The starting design is an antibody Fv, a heavy-chain variable domain (HC) paired with a light-chain variable domain (LC), modelled against a DUF4189 domain-containing protein from Alphaproteobacteria. Residues are numbered sequentially along each chain, rather than by an antibody convention.

Target sequence: MTLLVLLASLYVAPNAWAVGAIAIDDQMGDDEPAYGVAVGEDNKRSAKKAALRYCRQNGGSNCRFIVWFETCGAVAVSKDYYGYGYGRTKAKATADALNMCDSNECNIVSAECE

Starting design: VH: QVQLQESGPGLVAPSQSLSITCTVSGFSLTSYDVNWVRQPPGKGLEWLGMIRYNGETAYNSALKSRLSISKDNSKSQVFLKMNSLHTDDTARYYCARGNRRIIRYWGQGTTLTVSS VL: DIVLTQSPASLSASVGETVTITCRASGNIKMKLAWYQQKQGKSPQLLVYYAHLLADGVPSRFSGSGSGTQYSLKINSLQPEDFGSYYCQHFRITPFTFGGGTKLEIK

Modelled complex:
């Protein structure tokens, strides 16, 4: 799995270093967290604004910025937890999100790469 | 605005039972968990237990035989009961709102003194 | 049950100093850790959750870090309002135990 992601899926666009961002609303009561994962933005400010907008569009009313990322970002959820991750590959981002979420019921709900 | 307020008897004799009520506003008990935490005078915080939005409960391992947590969703009330009180149970008792296991809002607490 | 050991139990520092409080878990809590501040006579308030995420309204001079069994809370440029007690709590598996606390006195 790791080798496939490193070799096959990384066609990074040259020097249009897009910035990604993750936003989450974890105050949704018993509903799943709302989330926004933005890619393809020109700078950190734009990426943050886009992630927050996507989180609101997904139903969040208390969205908060979590992190910027350069290449891949991911969000995992379960009944009781959530996690996020980022890295050079989708495999790394999703593995870190699942590890943070840390339940056999965790599922990736968003994984986006530049 | 999220608020939690504890009310209890204040003073109870040893071997008796405690009942504390947490009245909440600004959120529904069908959407959020409520935790109970106590703090003996001059000491640290001790988690007592919680009741989940769906009614599931969990308790402090050392105290579980004496603890019961229940709620009335329609009255916005959560109840803590503790049997066989000891003087060691003297503390300030808090209820607190959690979501996904994270406590974010606390009541002001109510003091229980166990003394003969 | 997972036991959280906080150190130091008490700490004196001057305004403007940087302090670090530690929390060690008896088992891996996989970053399911929160930090609370409690000012004298007040209820606790959430500062940090998931080991490093600041709660809303918490000044950036606070930062949390750690993984596995070792965690810390750092307060840069201490302010007079930072005086009080600090507690860690894990939320990985019930019971969600607290650390023993750290009393921070400003001198």
């Amino acid at each position: 799995m790791t080798l496939l992601v490193l070799l096959a899926s990384l066609y990074v666009a040259p020097n249009a270093w897009a910035v990604g961002a993750i936003a989450i609303d974890d105050q949704m009561g018993d509903d799943e967290p709302a989330y926004g994962v933005a890619v393809g933005e020109d700078n950190k400010r734009s990426a943050k604004k886009a992630a927050l907008r996507y989180c609101r569009q997904n139903g969040g009313s208390n969205c908060r910025f979590i992190v910027w990322f350069e290449t891949c970002g991911a969000v995992a959820v379960s009944k009781d937890y959530y996690g996020y991750g980022y890295g050079r590959t989708k495999a790394k981002a999703t593995a870190d999100a699942l590890n943070m979420c840390d339940s056999n019921e965790c599922n990736i709900v968003s994984a986006e790469c530049e | 605005q999220v608020q939690l307020q504890e009310s209890g008897p204040g003073l109870v004799a040893p071997s008796q039972s405690l009942s504390i009520t947490c009245t909440v506003s600004g959120f529904s008990l069908t959407s959020y968990d409520v935790n109970w935490v106590r703090q003996p005078p001059g000491k640290g915080l001790e988690w007592l237990g919680m009741i989940r939005y769906n009614g599931e409960t969990a308790y402090n391992s050392a105290l579980k035989s004496r603890l019961s947590i229940s709620k009335d969703n329609s009255k916005s009330q959560v109840f803590l009961k503790m049997n066989s009180l000891h003087t060691d149970d003297t503390a300030r008792y808090y209820c607190a709102r959690g979501n996904r296991r994270i406590i974010r809002y606390w009541g002001q607490g109510t003091t229980l003194t166990v003394s003969s | 049950d997972i036991v959280l050991t906080q150190s130091p139990a008490s700490l004196s520092a001057s305004v403007g100093e940087t302090v670090t409080i530690t929390c060690r878990a008896s088992g891996n809590i996989k970053m399911k850790l929160a930090w609370y501040q409690q000012k004298q006579g007040k209820s606790p308030q959430l500062l940090v959750y998931y080991a490093h995420l600041l709660a809303d309204g918490v000044p950036s001079r606070f930062s949390g870090s750690g993984s596995g069994t070792q965690y810390s809370l750092k307060i840069n440029s201490l302010q007079p309002e930072d005086f009080g007690s600090y507690y860690c709590q894990h939320f990985r598996i019930t019971p969600f135990t607290f650390g023993g606390g750290t009393k921070l006195e400003i001198k």

The HC faces the target's acidic loop from D26 to P33 and the neighbouring turn at D80 and Y81. The LC meets target Y81 from another side and extends over the strand residues R64, Y82 and Y84 and the helix end around M100. Nothing here is measured in a laboratory: every structure and every effect on binding comes from computation. Each mutant is compared with the parent sequence, meaning the best design up to that point.

Once HC Y32R is introduced in CDR-H1, the predicted interaction with the target persists essentially unaltered. The tyrosine lies against target G29 and hydrogen-bonds to the backbone of Q27. Arginine keeps only the G29 contact and forms no salt bridge, despite the acidic surroundings. HC S31 and HC N99 also lose hydrogen bonds to this loop, while LC K30 gains one to target N99. The gains and losses may roughly cancel, and the parent sequence stays.

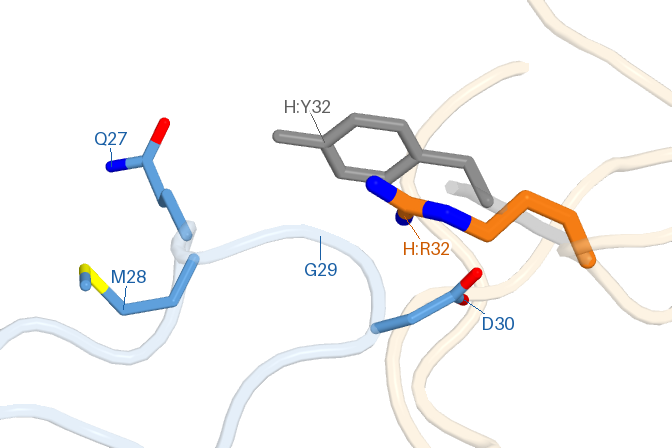
HC Y32R beside target Q27, M28, G29 and D30, with the old side chain in gray, the new one in orange and target residues in blue. Throughout, dashed lines are the polar contacts of just the one model drawn; the text goes by what most predictions agree on, which may be fewer bonds.

LC Y50D, in CDR-L2, is expected to make the antibody a looser binder than the parent sequence. The tyrosine rests against target Y82 and M100 and hydrogen-bonds to the Y82 backbone. The mutant cannot be placed with confidence, so its contacts are unknown, but a short, charged side chain is plausibly a poor substitute for a ring on this largely nonpolar surface. Tyrosine is retained.

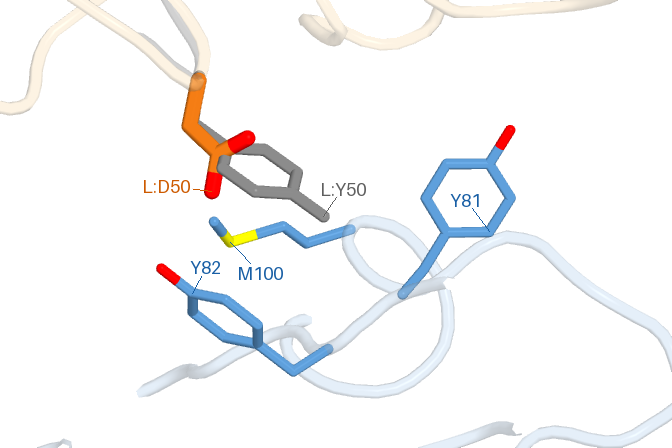
LC Y50D, laid onto the earlier design's pose, with target Y81, Y82 and M100.

Relative to the parent sequence, LC Y50I greatly weakens the predicted association and is discarded. Again, no reliable pose emerges. Isoleucine is hydrophobic, so nonpolar character alone appears insufficient here. Both replacements lack tyrosine's reach, flat ring and hydroxyl, which suggests that the site beside target Y82 and M100 depends on some combination of these features.

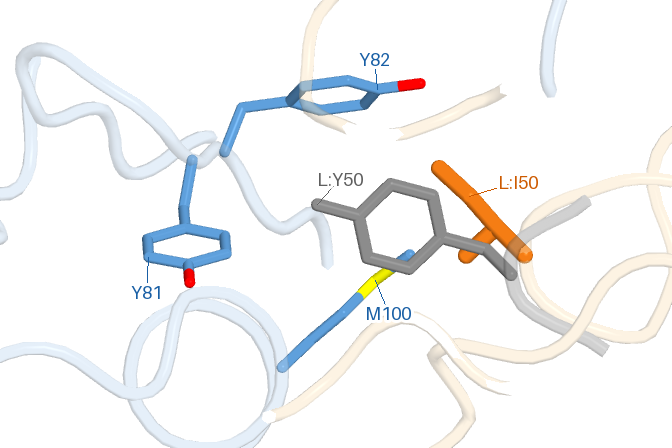
LC Y50I with target Y81, Y82 and M100.

HC Y53H, in CDR-H2, is predicted to be about neutral for binding. Tyrosine touches target D30 and K79 and hydrogen-bonds to K79. Histidine stays against D30 and hydrogen-bonds to it, giving up K79. Elsewhere, LC Y49 settles against target D26 and HC R100 loses its bond to the backbone of target D31. Exchanging one polar ring for another seems to be an even trade, and the mutation is not kept.

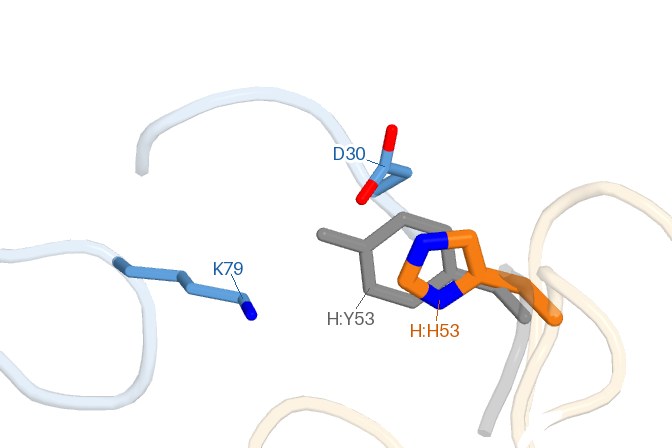
HC Y53H with target D30 and K79.

For LC L54D, in CDR-L2, the model expects binding to fall, so leucine stays. In the parent sequence, this residue hydrogen-bonds to target R64 through its backbone. An aspartate near an arginine might look attractive, but LC D56 already pairs with R64, and a second carboxylate could disturb the loop. The mutant's pose is too uncertain to confirm this.

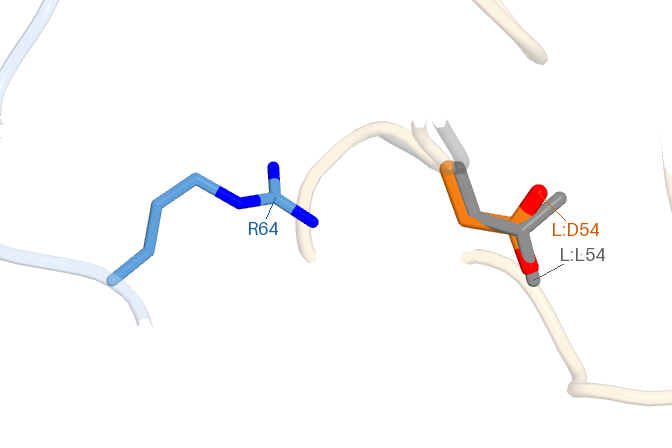
LC L54D with target R64.

The HC Y53S mutant shows improved predicted binding and becomes the parent sequence. Serine gives up the ring's contacts with target D30 and K79 and simply hydrogen-bonds to D30. Histidine also bonds to D30, and both mutants bring LC Y49 against target D26, so neither contact alone explains the gain. A small hydroxyl side chain may serve the aspartate while crowding the loop less than a ring does.

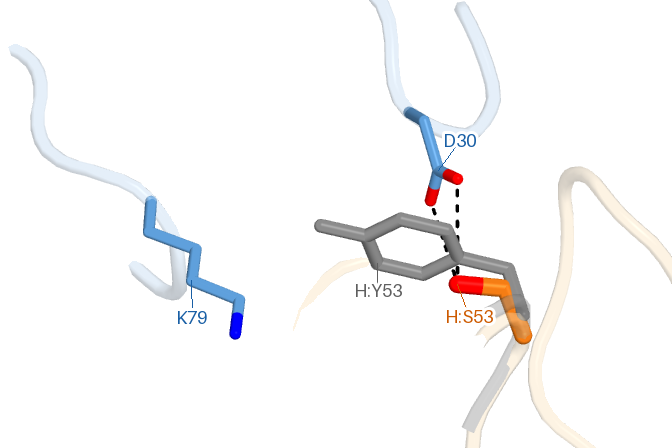
HC Y53S with target D30 and K79.

With LC M31F introduced in CDR-L1, the modelled interaction strengthens, and the mutation is carried forward. Methionine has no lasting contact with the target, whereas phenylalanine lies against target M100. Aromatic rings associate well with methionine side chains, and the rigid ring probably extends the nonpolar patch that LC Y50 already forms there.

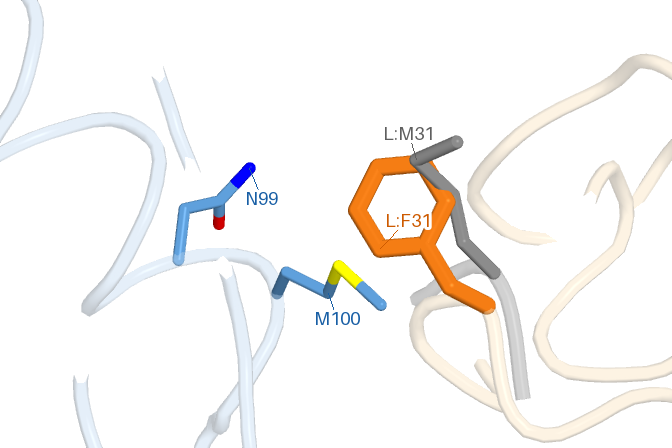
LC M31F with target N99 and M100.

LC F31P is predicted to make the antibody a looser binder, and phenylalanine is retained. Proline loses the contact with target M100. LC H52 also stops resting against target Y84, LC R92 loses its salt bridge to target D102, and HC contacts with the acidic loop shift. Removing the ring is the simplest explanation, although proline's constrained backbone may also reshape CDR-L1.

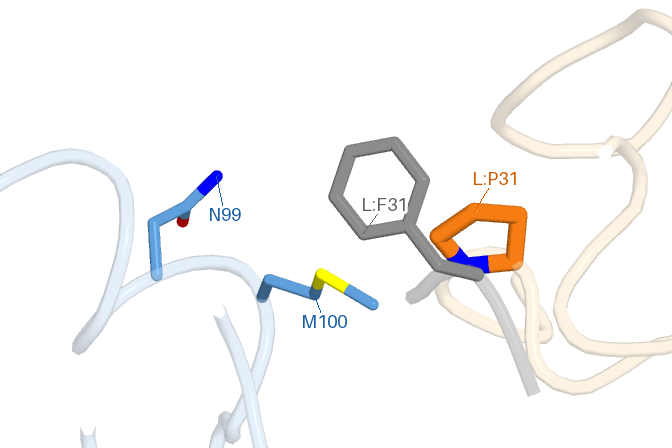
LC F31P with target N99 and M100.

Compared with the parent sequence, LC L54Q does not appreciably alter the predicted association and is not adopted. Glutamine preserves leucine's backbone hydrogen bond to target R64, while HC R100 gains a bond to the acidic loop and HC Y32 loses one. Since a neutral polar residue is tolerated, the trouble with aspartate probably lies in its charge or short shape rather than in the loss of leucine.

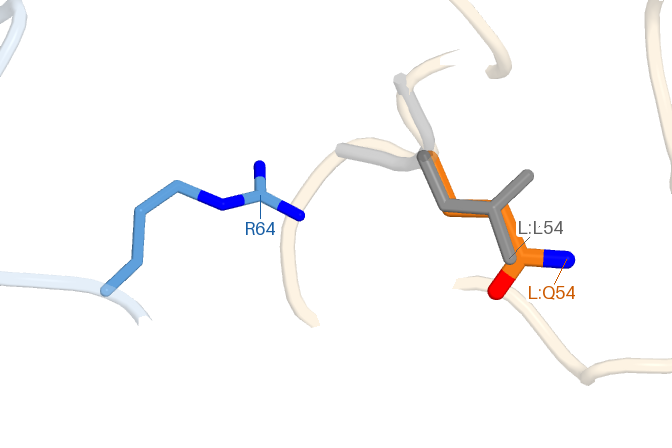
LC L54Q with target R64.

HC Y105L, in CDR-H3, is predicted to be favorable for binding and joins the parent sequence. The tyrosine it replaces hydrogen-bonds to target Q27, while leucine makes no persistent target contact. Around it, LC D56 gains a hydrogen bond to Q27, HC N99 shifts a bond from the backbone of target M28 to that of D26, and HC Y32 loses its bonds to the loop. HC D33 also comes close to the like-charged target D30. These mixed changes do not clearly explain the gain, though the smaller side chain may let the loop settle differently.

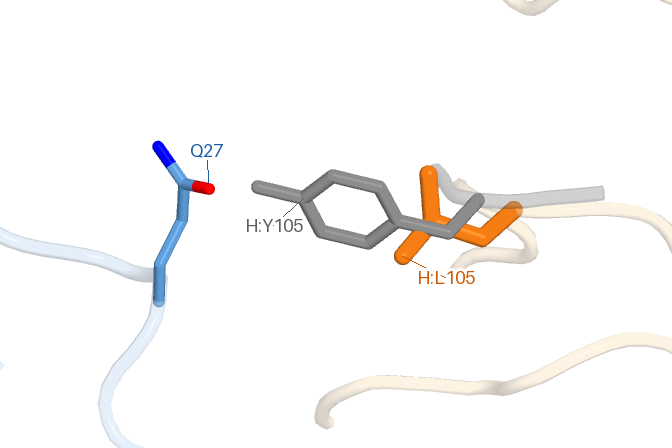
HC Y105L with target Q27.

For HC R101L, also in CDR-H3, the model expects binding to rise, and the mutation is kept. Arginine lies against target D80 and Y81, with a salt bridge to the former and a hydrogen bond to the latter. Leucine keeps only the packing against both. HC R52 already pairs with D80, so a second positive charge may not repay the cost of stripping away its water, whereas leucine can cover the Y81 ring without that cost.

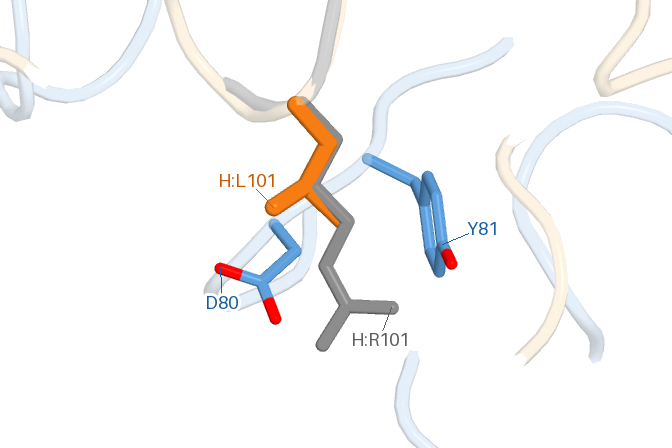
HC R101L with target D80 and Y81.

The HC L101N mutant shows reduced predicted binding, so leucine remains. Asparagine hydrogen-bonds to target Y81 but no longer fits closely against it or D80. LC F31 also loses contact with target N99, and LC K32 loses its bond to the backbone of target C101. Taken together, arginine, leucine and asparagine suggest that nonpolar coverage matters more at this position than polar bonding.

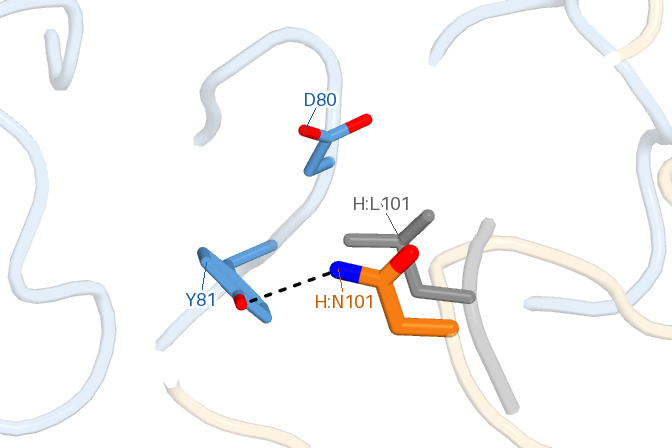
HC L101N with target D80 and Y81.

Once HC R100F is introduced in CDR-H3, the predicted interaction weakens sharply, and the mutation is rejected. Arginine lies against target P33 and D80 and hydrogen-bonds to the backbone of S78, K79 and Y81. Phenylalanine makes broad contact with P33 and the stretch from K79 to Y82, but forms none of those bonds. LC D56 also loses its bond to target Q27. The likely cause is that a ring covers backbone carbonyls without satisfying them, whereas arginine's guanidinium group can donate to several at once.

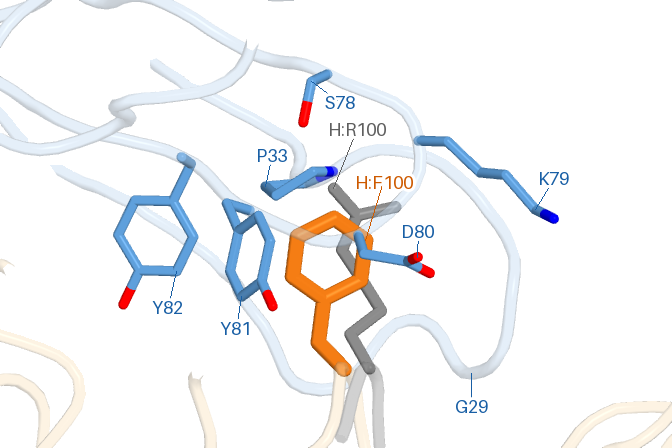
HC R100F with target G29, P33 and the stretch from S78 to Y82.

LC F91L, in CDR-L3, is expected to make the antibody a much looser binder and is not retained. Phenylalanine presses against target Y81 and hydrogen-bonds to it through its own backbone. Leucine only grazes Y81, and that bond disappears. New contacts elsewhere, including a salt bridge from HC R100 to target D80, do not compensate. The ring probably both supports Y81 and positions the backbone that bonds to it.

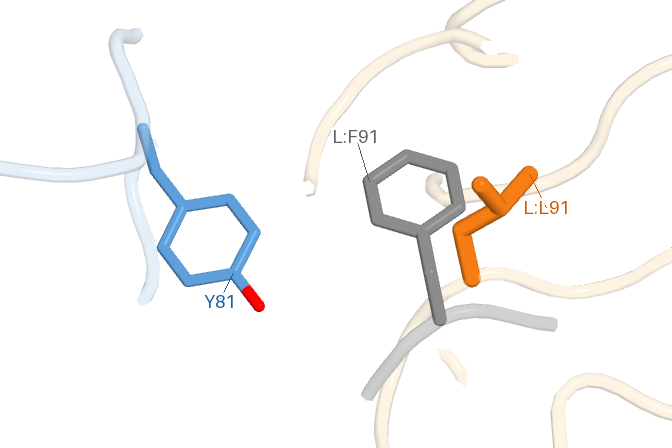
LC F91L with target Y81.

Relative to the parent sequence, LC R92M in CDR-L3 leaves the predicted association about the same, and arginine stays. Methionine preserves the backbone hydrogen bond to target Y81 but loses the salt bridge to D102. That ion pair appears dispensable, perhaps because LC K30 also pairs with D102.

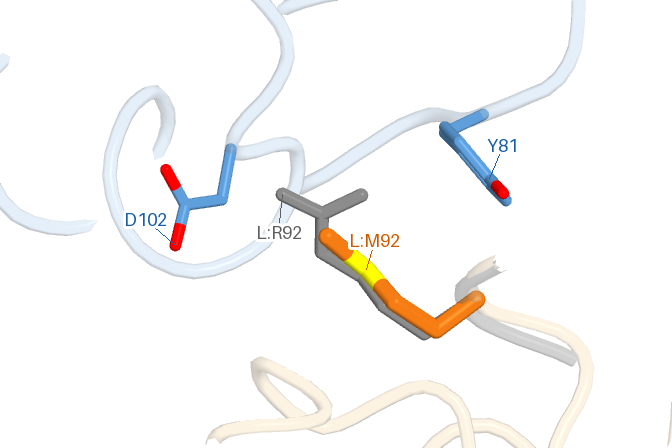
LC R92M with target Y81 and D102.

The best design overall carries HC Y53S, HC R101L, HC Y105L and LC M31F. Its interface is modelled with confidence, and it is predicted to bind far better than the starting design.

Final design: VH: QVQLQESGPGLVAPSQSLSITCTVSGFSLTSYDVNWVRQPPGKGLEWLGMIRSNGETAYNSALKSRLSISKDNSKSQVFLKMNSLHTDDTARYYCARGNRLIIRLWGQGTTLTVSS VL: DIVLTQSPASLSASVGETVTITCRASGNIKFKLAWYQQKQGKSPQLLVYYAHLLADGVPSRFSGSGSGTQYSLKINSLQPEDFGSYYCQHFRITPFTFGGGTKLEIK

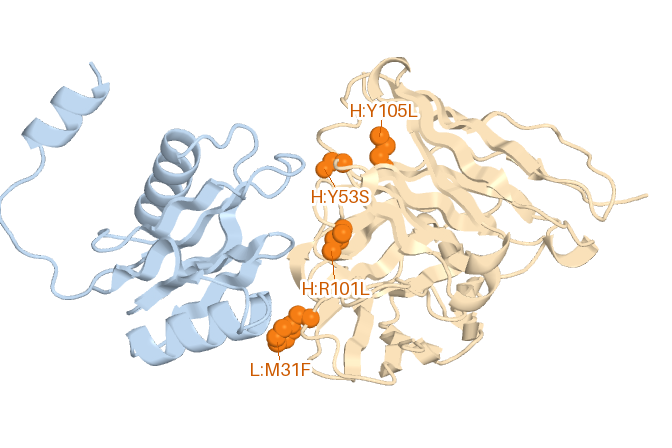
The whole final complex, with the target in pale blue, the binder in pale orange and side chains that differ from the start as orange spheres.

The predictions favor a binder that surrounds target Y81 and satisfies the backbone around it. The positions that appear to carry the interface are HC 100, with arginine bonding to that backbone, LC 91, with phenylalanine against Y81, and LC 50, with tyrosine across target Y82 and M100. Nonpolar coverage is favored beside them, from leucine at HC 101 and phenylalanine at LC 31. Near the target's acidic loop, the preferred residues are a small serine at HC 53 and, for less clear reasons, leucine at HC 105. HC 32, LC 54 and LC 92 allow some variation, the latter two with their backbone bonds intact.

The predictions argue against a ring in place of HC R100, nonaromatic replacements for LC Y50 or LC F91, a short polar residue at HC 101, proline at LC 31 and aspartate at LC 54. Although the target presents many acidic residues, the modelled gains come from changes in shape and packing, and a salt bridge is not always worth keeping.